Biochemist: The target is a BlaI/MecI/CopY family transcriptional regulator from Paenibacillus: MSVKRMYLNEEGLNRFFGSLEAQIMEIIWEHNRITIKEVQSLLDDDLSFNAVMTVMNRLIEKGHLKKATIGKGRARQSYFEPVQSKEEFITEQTKTVTVGLINDYGNLMVNHMVDAMQQADPQLMKLLESRLNEWKKNRHDNH

The starting nanobody is: DVQLQASGGGSVQAGGSLRLSCVASQNIADFSLVGWYRQVPGSQRERVALIHNDYLKYAGSVEGRFTISRDNAKNSIYLQMNNLKPEDSAVYYCRALSAQEYWGQGTQVTVSS

Structure prediction before any mutation:
């Protein structure tokens, strides 16, 4: 499920989620099937049950969580699960943005990517080189 | 109607160790979350360590020094506290959570410098 908005000036999950939403998604991705009370217990902040419930319901409305109810009567409990794994979510978001920008601004994207990698982690330049070398090998093998 | 009985507290010098125990009146395997909390008079109860299923979480101030564990066969939750510091002095409460929340009566830990 692609997000409708990305916060370009934030970092990590906060590019896709508000601060509390990001914390809750991390907890749920780590625990998978979980109740509101359990999320409340795992959060670093001391938040009320209703505050946590409100954010988790908002995450359902946004399509990031799904709810299931298990048990009968007084043993009835609602559990929350992520719609996607964390890896699936990050892969989908990065792919959607990257493909869109390449399709619209391919030449600029290549230049900006190289410029950004020169300023960033040297391992990213090594990864790019490795992927280009793999691509070159595959072209030769197909010939 | 679950009862939790905490024990193992006491007085110890800084650098010492204590092991807290919490025995439940019902099978602790039925609780998805168990933990230890502590409270200094005049402050709110704070999380020390917990287990949710197989996941362990510790307060930053105790990580590397404390170890939480559970023994389902003995219906017990443990907190091994090593390299104790005066700031660890508090009443320690065990907690168990399922559809209902249960707390132990507390056990006093006092660490002298």
């Amino acid at each position: 499920m692609s997000v409708k908005r990305m916060y370009l000036n934030e970092e990590g999950l906060n590019r896709f989620f508000g601060s509390l939403e990001a914390q809750i998604m991390e907890i749920i991705w780590e625990h998978n099937r979980i109740t509101i009370k359990e999320v409340q217990s795992l959060l670093d902040d001391d938040l009320s049950f209703n505050a946590v419930m409100t954010v988790m319901n908002r995450l359902i409305e946004k399509g990031h969580l799904k709810k299931a109810t298990i048990g009968k009567g007084r043993a009835r409990q609602s559990y929350f699960e992520p719609v996607q794994s964390k890896e699936e979510f990050i892969t989908e978001q990065t792919k959607t943005v990257t493909v869109g920008l390449i399709n619209d601004y391919g030449n600029l994207m290549v230049n900006h990517m190289v410029d950004a990698m020169q300023q960033a982690d040297p391992q990213l330049m090594k990864l790019l080189e490795s992927r280009l070398n793999e691509w070159k090998k595959n072209r030769h093998d197909n010939h | 109607d679950v009862q939790l009985q905490a024990s193992g507290g006491g007085s110890v010098q800084a650098g010492g160790s204590l092991r807290l125990s919490c025995v439940a009146s019902q099978n602790i395997a039925d609780f998805s979350l168990v933990g230890w909390y502590r409270q200094v008079p005049g402050s709110q109860r704070e999380r020390v360590a917990l287990i949710h299923n197989d996941y362990l979480k510790y307060a930053g101030s105790v990580e590397g020094r404390f170890t939480i564990s559970r023994d389902n066969a003995k219906n017990s939750i443990y907190l091994q506290m090593n390299n104790l510091k005066p700031e660890d002095s508090a009443v320690y409460y065990c907690r168990a959570l399922s559809a209902q929340e249960y707390w132990g009566q507390g056990t006093q830990v006092t660490v002298s410098s």

Structural biologist: The structures and outcomes here are predicted rather than measured, so real binding may differ.

Biochemist: In the first round, is the L33N/Y55H variant going to bind worse?

Structural biologist: Yes, it is predicted to. Binder Leu33 rests against target Glu38, whereas Asn33 hydrogen-bonds to target Ser41. Binder Tyr55 covers target Glu30, His31 and Leu42, but the smaller His55 keeps only His31. Binder His52 and Arg95 also lose hydrogen bonds, so the losses probably outweigh the gain.

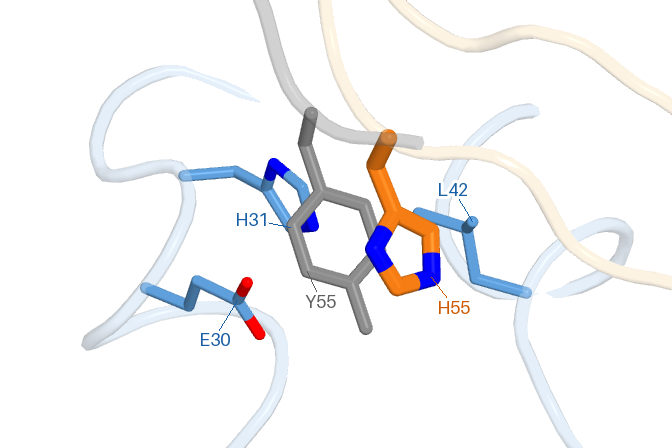
Y55H beside target Glu30, His31 and Leu42, with the old side chain gray, the new one orange and target residues blue. Throughout, dashed lines are the polar contacts of just the one model drawn; some don't hold up in repeat predictions, and the text doesn't count them.

Biochemist: Would H52V/K57L outcompete the current lead, still the starting design?

Structural biologist: No, it is expected to lose badly. Binder His52 hydrogen-bonds to target His31 and Glu38, and binder Lys57 forms a salt bridge with target Asp44. Neither new side chain can do that, but without a reliable placement the cause is uncertain.

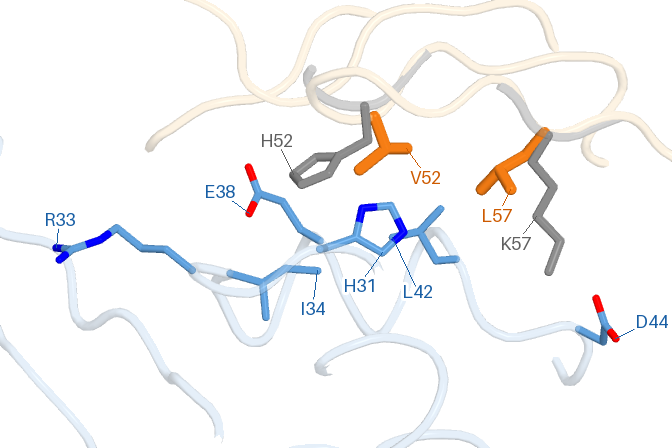
H52V/K57L overlaid on the earlier pose, near target His31, Glu38, Leu42 and Asp44.

Biochemist: L50F/L97M: good idea or bad idea for binding?

Structural biologist: Bad idea; predicted binding drops sharply. Binder Leu50 lies against target Ser41 and Leu42, and binder Leu97 against target Lys37 and Glu38. The variant has no convincing fit. Both replacements are hydrophobic, so shape may matter along this helix.

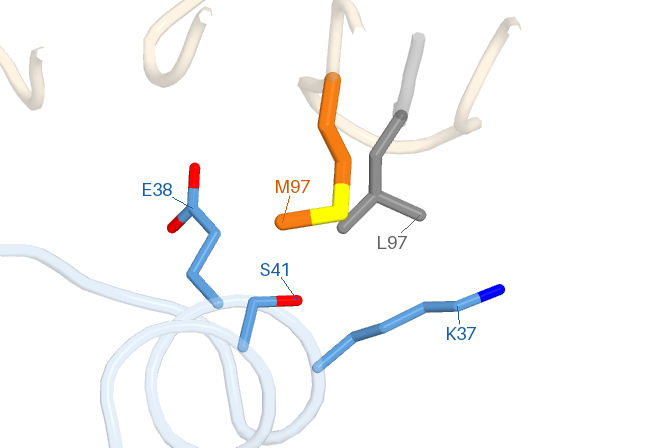
L97M beside target Lys37, Glu38 and Ser41.

Biochemist: How's binding affected by L97K/E101R?

Structural biologist: Very negatively, in the prediction. Binder Leu97 contacts target Lys37, which binder Glu101 just grazes. Two new positive charges could repel that lysine, though there is no dependable complex to inspect.

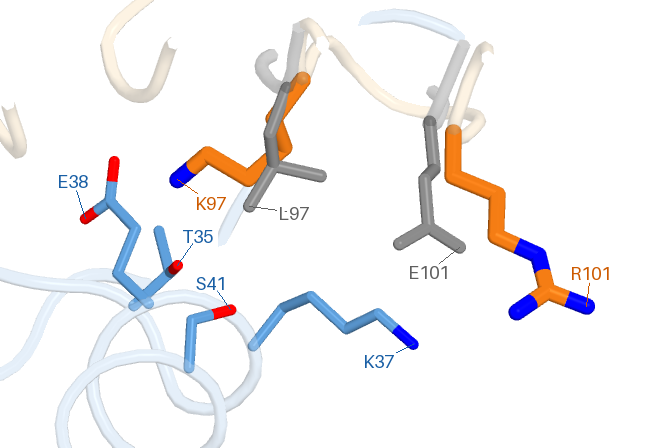
L97K/E101R overlaid on the earlier pose, near target Lys37 and Glu38.

Biochemist: Can you tell me whether L50V/R95K improves or worsens binding?

Structural biologist: It worsens predicted binding. The binder's shorter Val50 only brushes target Ser41 and Leu42. Binder Lys95 keeps the arginine's hydrogen bond to Ser41, and binder Leu33 gains contact there. Thinner packing at position 50 is a plausible cause, but the changes aren't separated.

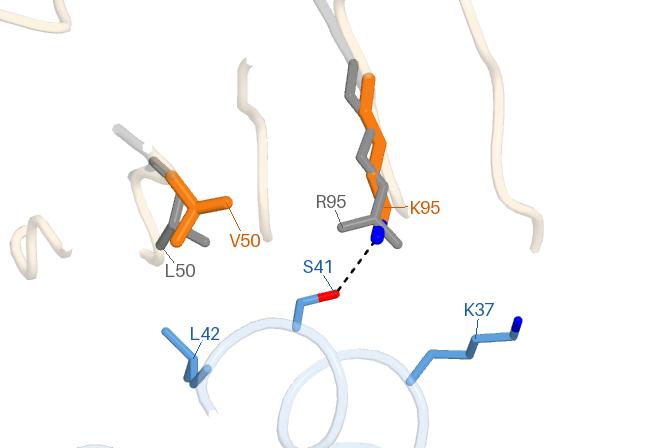
L50V/R95K beside target Lys37, Ser41 and Leu42.

Biochemist: Does R95A/S98V strengthen binding?

Structural biologist: No, modelled binding gets much weaker, and the variant's placement is unclear. Alanine removes binder Arg95's charge from beside target Lys37, but also its hydrogen bond to target Ser41. Binder Ser98 bonds to target Gln77 through its backbone, which a branched valine might shift.

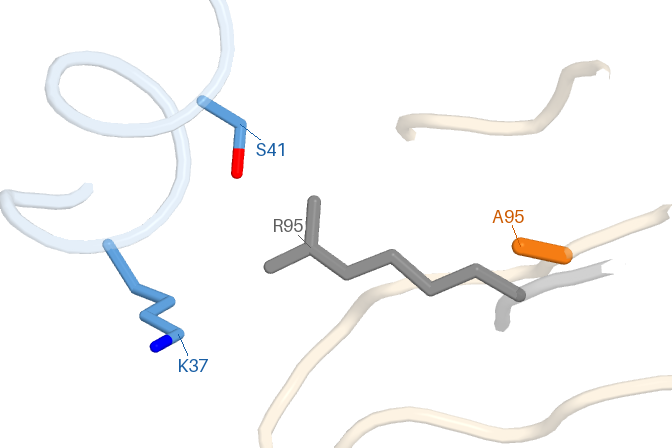
R95A beside target Lys37 and Ser41.

Biochemist: Is the L50F/L97W variant going to bind worse?

Structural biologist: Yes, far worse, by prediction. Both binder leucines sit against the target helix carrying Lys37 and Leu42. Aromatic rings may be too bulky there, although no trustworthy arrangement emerges to show it.

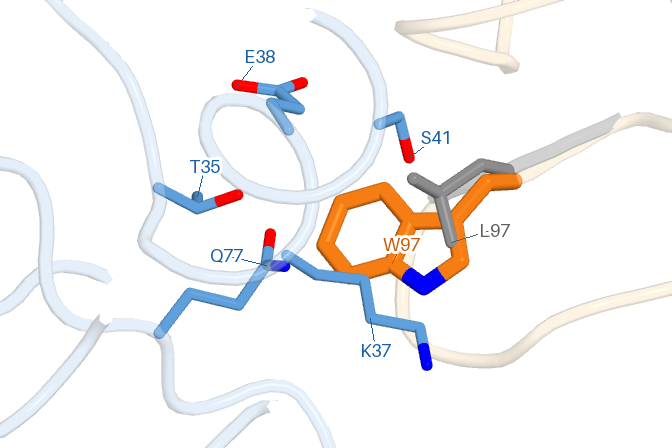
L97W overlaid on the earlier pose, near target Lys37, Glu38 and Gln77.

Biochemist: Would L97T/S98T outcompete the current lead?

Structural biologist: No, it is expected to lose. Threonine offers less hydrophobic surface than binder Leu97 presents to target Lys37 and Glu38, and branching at binder position 98 might disturb the backbone bond to target Gln77. The new contacts are unresolved.

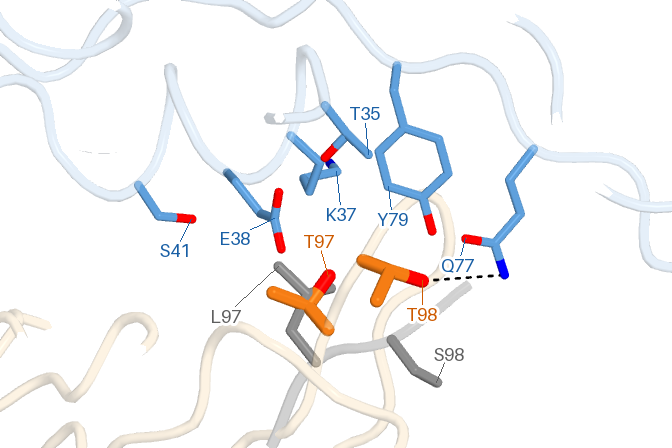
L97T/S98T beside target Lys37, Glu38 and Gln77.

Biochemist: H52L/K57M: good idea or bad idea?

Structural biologist: Good idea; predicted affinity rises, and this becomes the current lead. Binder Leu52 gives up the histidine's hydrogen bonds but still nestles against target His31, Glu38 and Leu42. Binder Met57 stays against Leu42, losing the bond to its backbone and the salt bridge to target Asp44. Hydrophobic contact apparently suffices here, though the contrast with H52V/K57L suggests that reach and shape matter.

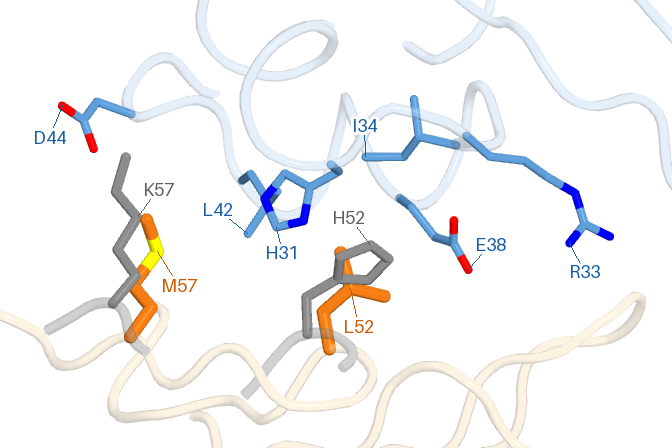
H52L/K57M beside target His31, Glu38, Leu42 and Asp44.

Biochemist: How's binding affected by adding L33F/Y55I?

Structural biologist: Very negatively, as modelled. Binder Leu33 only skims target Ser41, while Phe33 presses against Glu38, Ser41 and Leu42. Binder Ile55 keeps target His31 but loses Glu30 and Leu42. Despite gains elsewhere, binder Leu50 and Leu52 also come away from Leu42, so the new ring may displace useful packing.

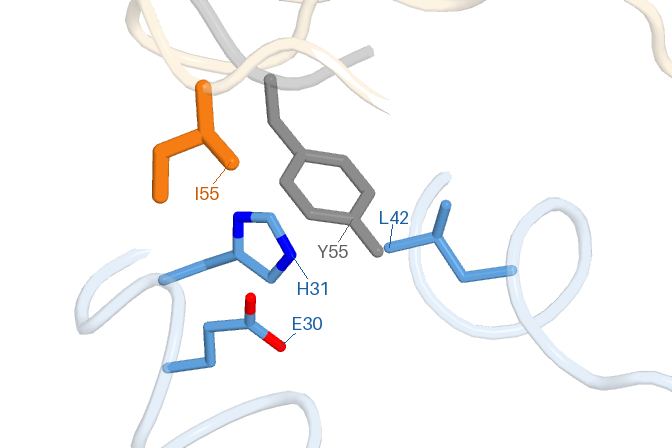
Y55I beside target Glu30, His31 and Leu42.

Biochemist: Does S98K/A99G improve or worsen binding?

Structural biologist: It greatly worsens predicted binding. In the current lead, binder Ser98 and Ala99 both make backbone hydrogen bonds to target Gln77, and Ala99 also contacts target Ala75. Glycine may loosen this loop, or lysine may suit the arginine-rich target loop poorly; the variant cannot be placed well enough to tell.

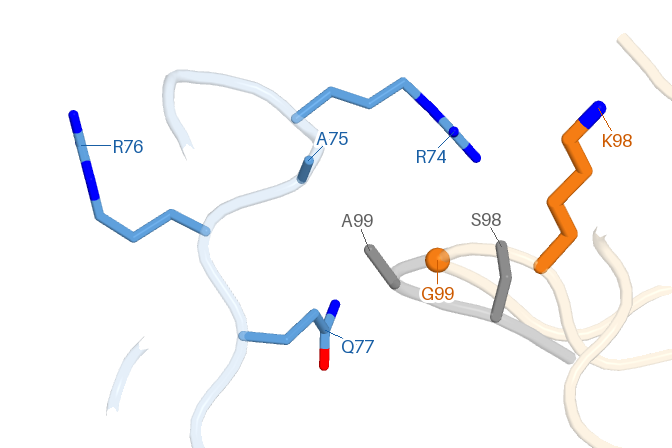
S98K/A99G beside target Arg74, Ala75, Arg76 and Gln77.

Biochemist: Does S32R/L97V strengthen binding?

Structural biologist: No, computed binding stays about the same, so the current lead stands. Binder Arg32 turns serine's hydrogen bond with target Glu38 into a salt bridge, touches target Tyr79 and bonds to target Arg33's backbone. However, it approaches that arginine's positive charge, and binder Val97 scarcely reaches target Lys37. Gains and losses may cancel.

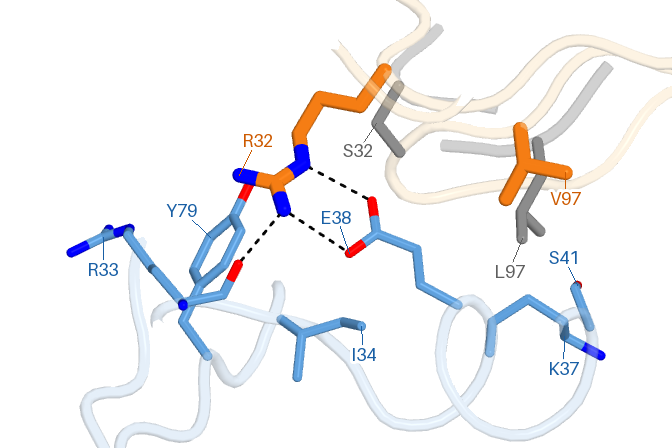
S32R/L97V beside target Arg33, Lys37, Glu38 and Tyr79.

Biochemist: Is the I28L/M57Y variant going to bind worse?

Structural biologist: No, better, according to the prediction, and both changes carry forward. Binder Tyr57 keeps methionine's contact with target Leu42, leans on target His31 and hydrogen-bonds to Glu30 and His31, although binder Leu50 and Tyr55 lose their Leu42 packing. Binder position 28 makes no consistent contact before or after, so the visible gain is at 57, but this round doesn't isolate it.

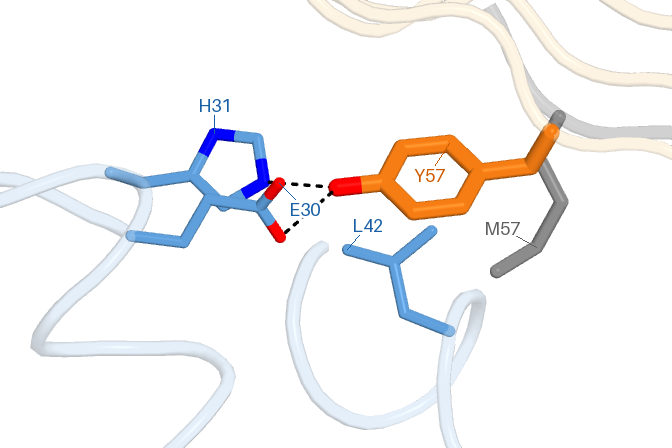
M57Y beside target Glu30, His31 and Leu42.

Biochemist: Would L50W/S98L outcompete the current lead?

Structural biologist: No, it is expected to lose heavily. Binder Leu50 now rests on target Ser41, while binder Ser98 hardly meets target Gln77. Tryptophan might crowd the helix, but no reliable complex shows what either replacement does.

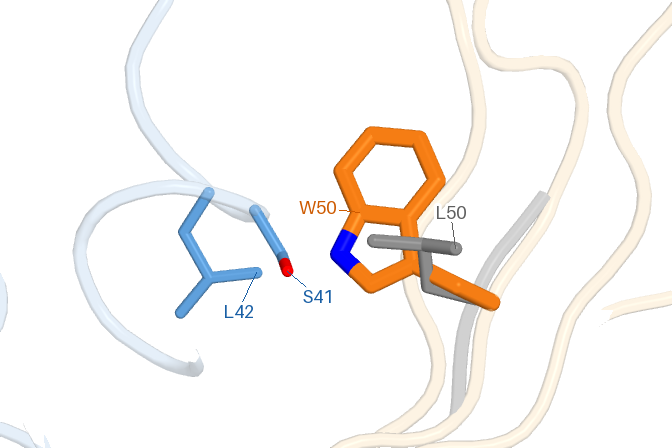
L50W overlaid on the earlier pose, near target Ser41 and Leu42.

Biochemist: L50N/L97Q: good idea or bad idea?

Structural biologist: Bad idea; computed binding falls steeply, leaving no clear binding position. The binder's leucines sit against target Ser41 and Lys37, respectively. Polar amides are costly to bury without hydrogen-bond partners, which may explain the drop.

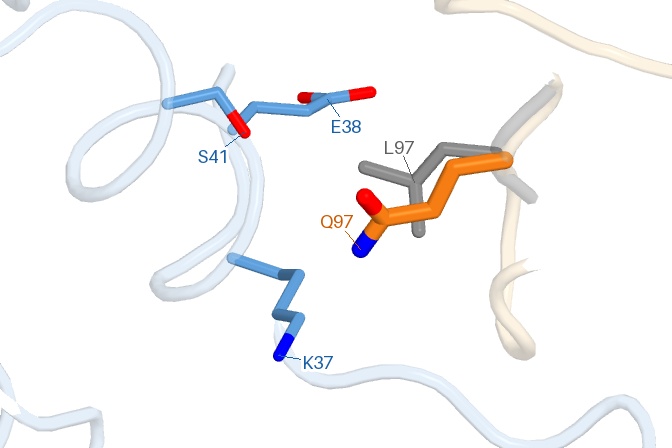
L97Q beside target Lys37, Glu38 and Ser41.

Biochemist: How's binding affected by N53R/D54Q?

Structural biologist: Positively, in the prediction, so both changes are kept. Neither original binder residue has a stable target contact. Arg53 now forms a salt bridge with target Glu38, while binder Gln54 remains unengaged. Adding a positive charge and removing a negative one may both help near this acidic residue.

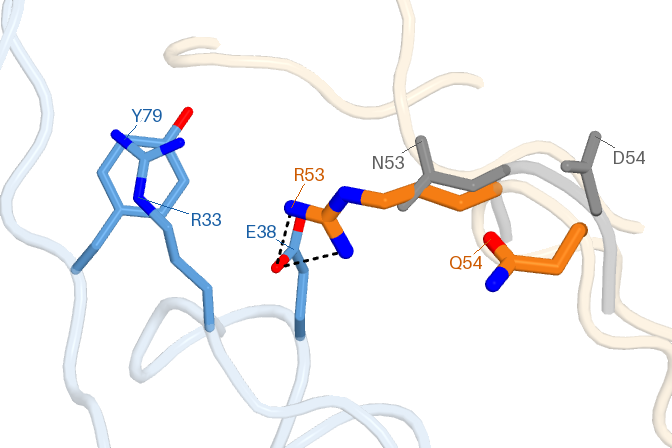
N53R/D54Q beside target Arg33, Glu38 and Tyr79.

Biochemist: Which design comes out best overall?

Structural biologist: The one carrying I28L/H52L/N53R/D54Q/K57Y. It is predicted to bind far better than the start, with moderate confidence in its interface: DVQLQASGGGSVQAGGSLRLSCVASQNLADFSLVGWYRQVPGSQRERVALILRQYLYYAGSVEGRFTISRDNAKNSIYLQMNNLKPEDSAVYYCRALSAQEYWGQGTQVTVSS

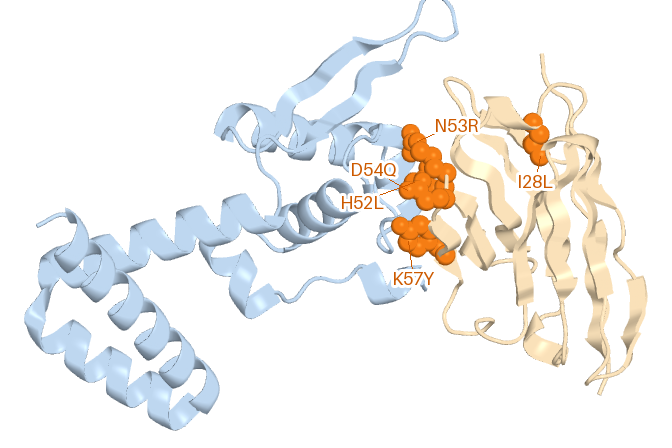
The final complex, with the target pale blue, the binder pale orange and side chains that differ from the start as orange spheres.

Biochemist: So what does this target want from a binder?

Structural biologist: The predictions favor well-fitted packing around target His31 and Leu42, using binder Leu52 and tyrosines at 55 and 57, whose rings come with hydrogen-bonding ability. They also favor complementary polar partners: binder Ser32 and Arg53 for target Glu38, binder Arg47 for target Asp44, binder Arg95 for target Ser41, and binder Glu101 for target Lys37. Medium-sized hydrophobic side chains at binder positions 50 and 97 lie along the helix, and binder Ala99's backbone holds target Gln77.

They disfavor replacing binder Leu50, Tyr55 or Arg95, putting bulky, polar or positive residues at 97, and disturbing the loop at 98 and 99. All changes come in pairs, so each single-position preference remains an inference.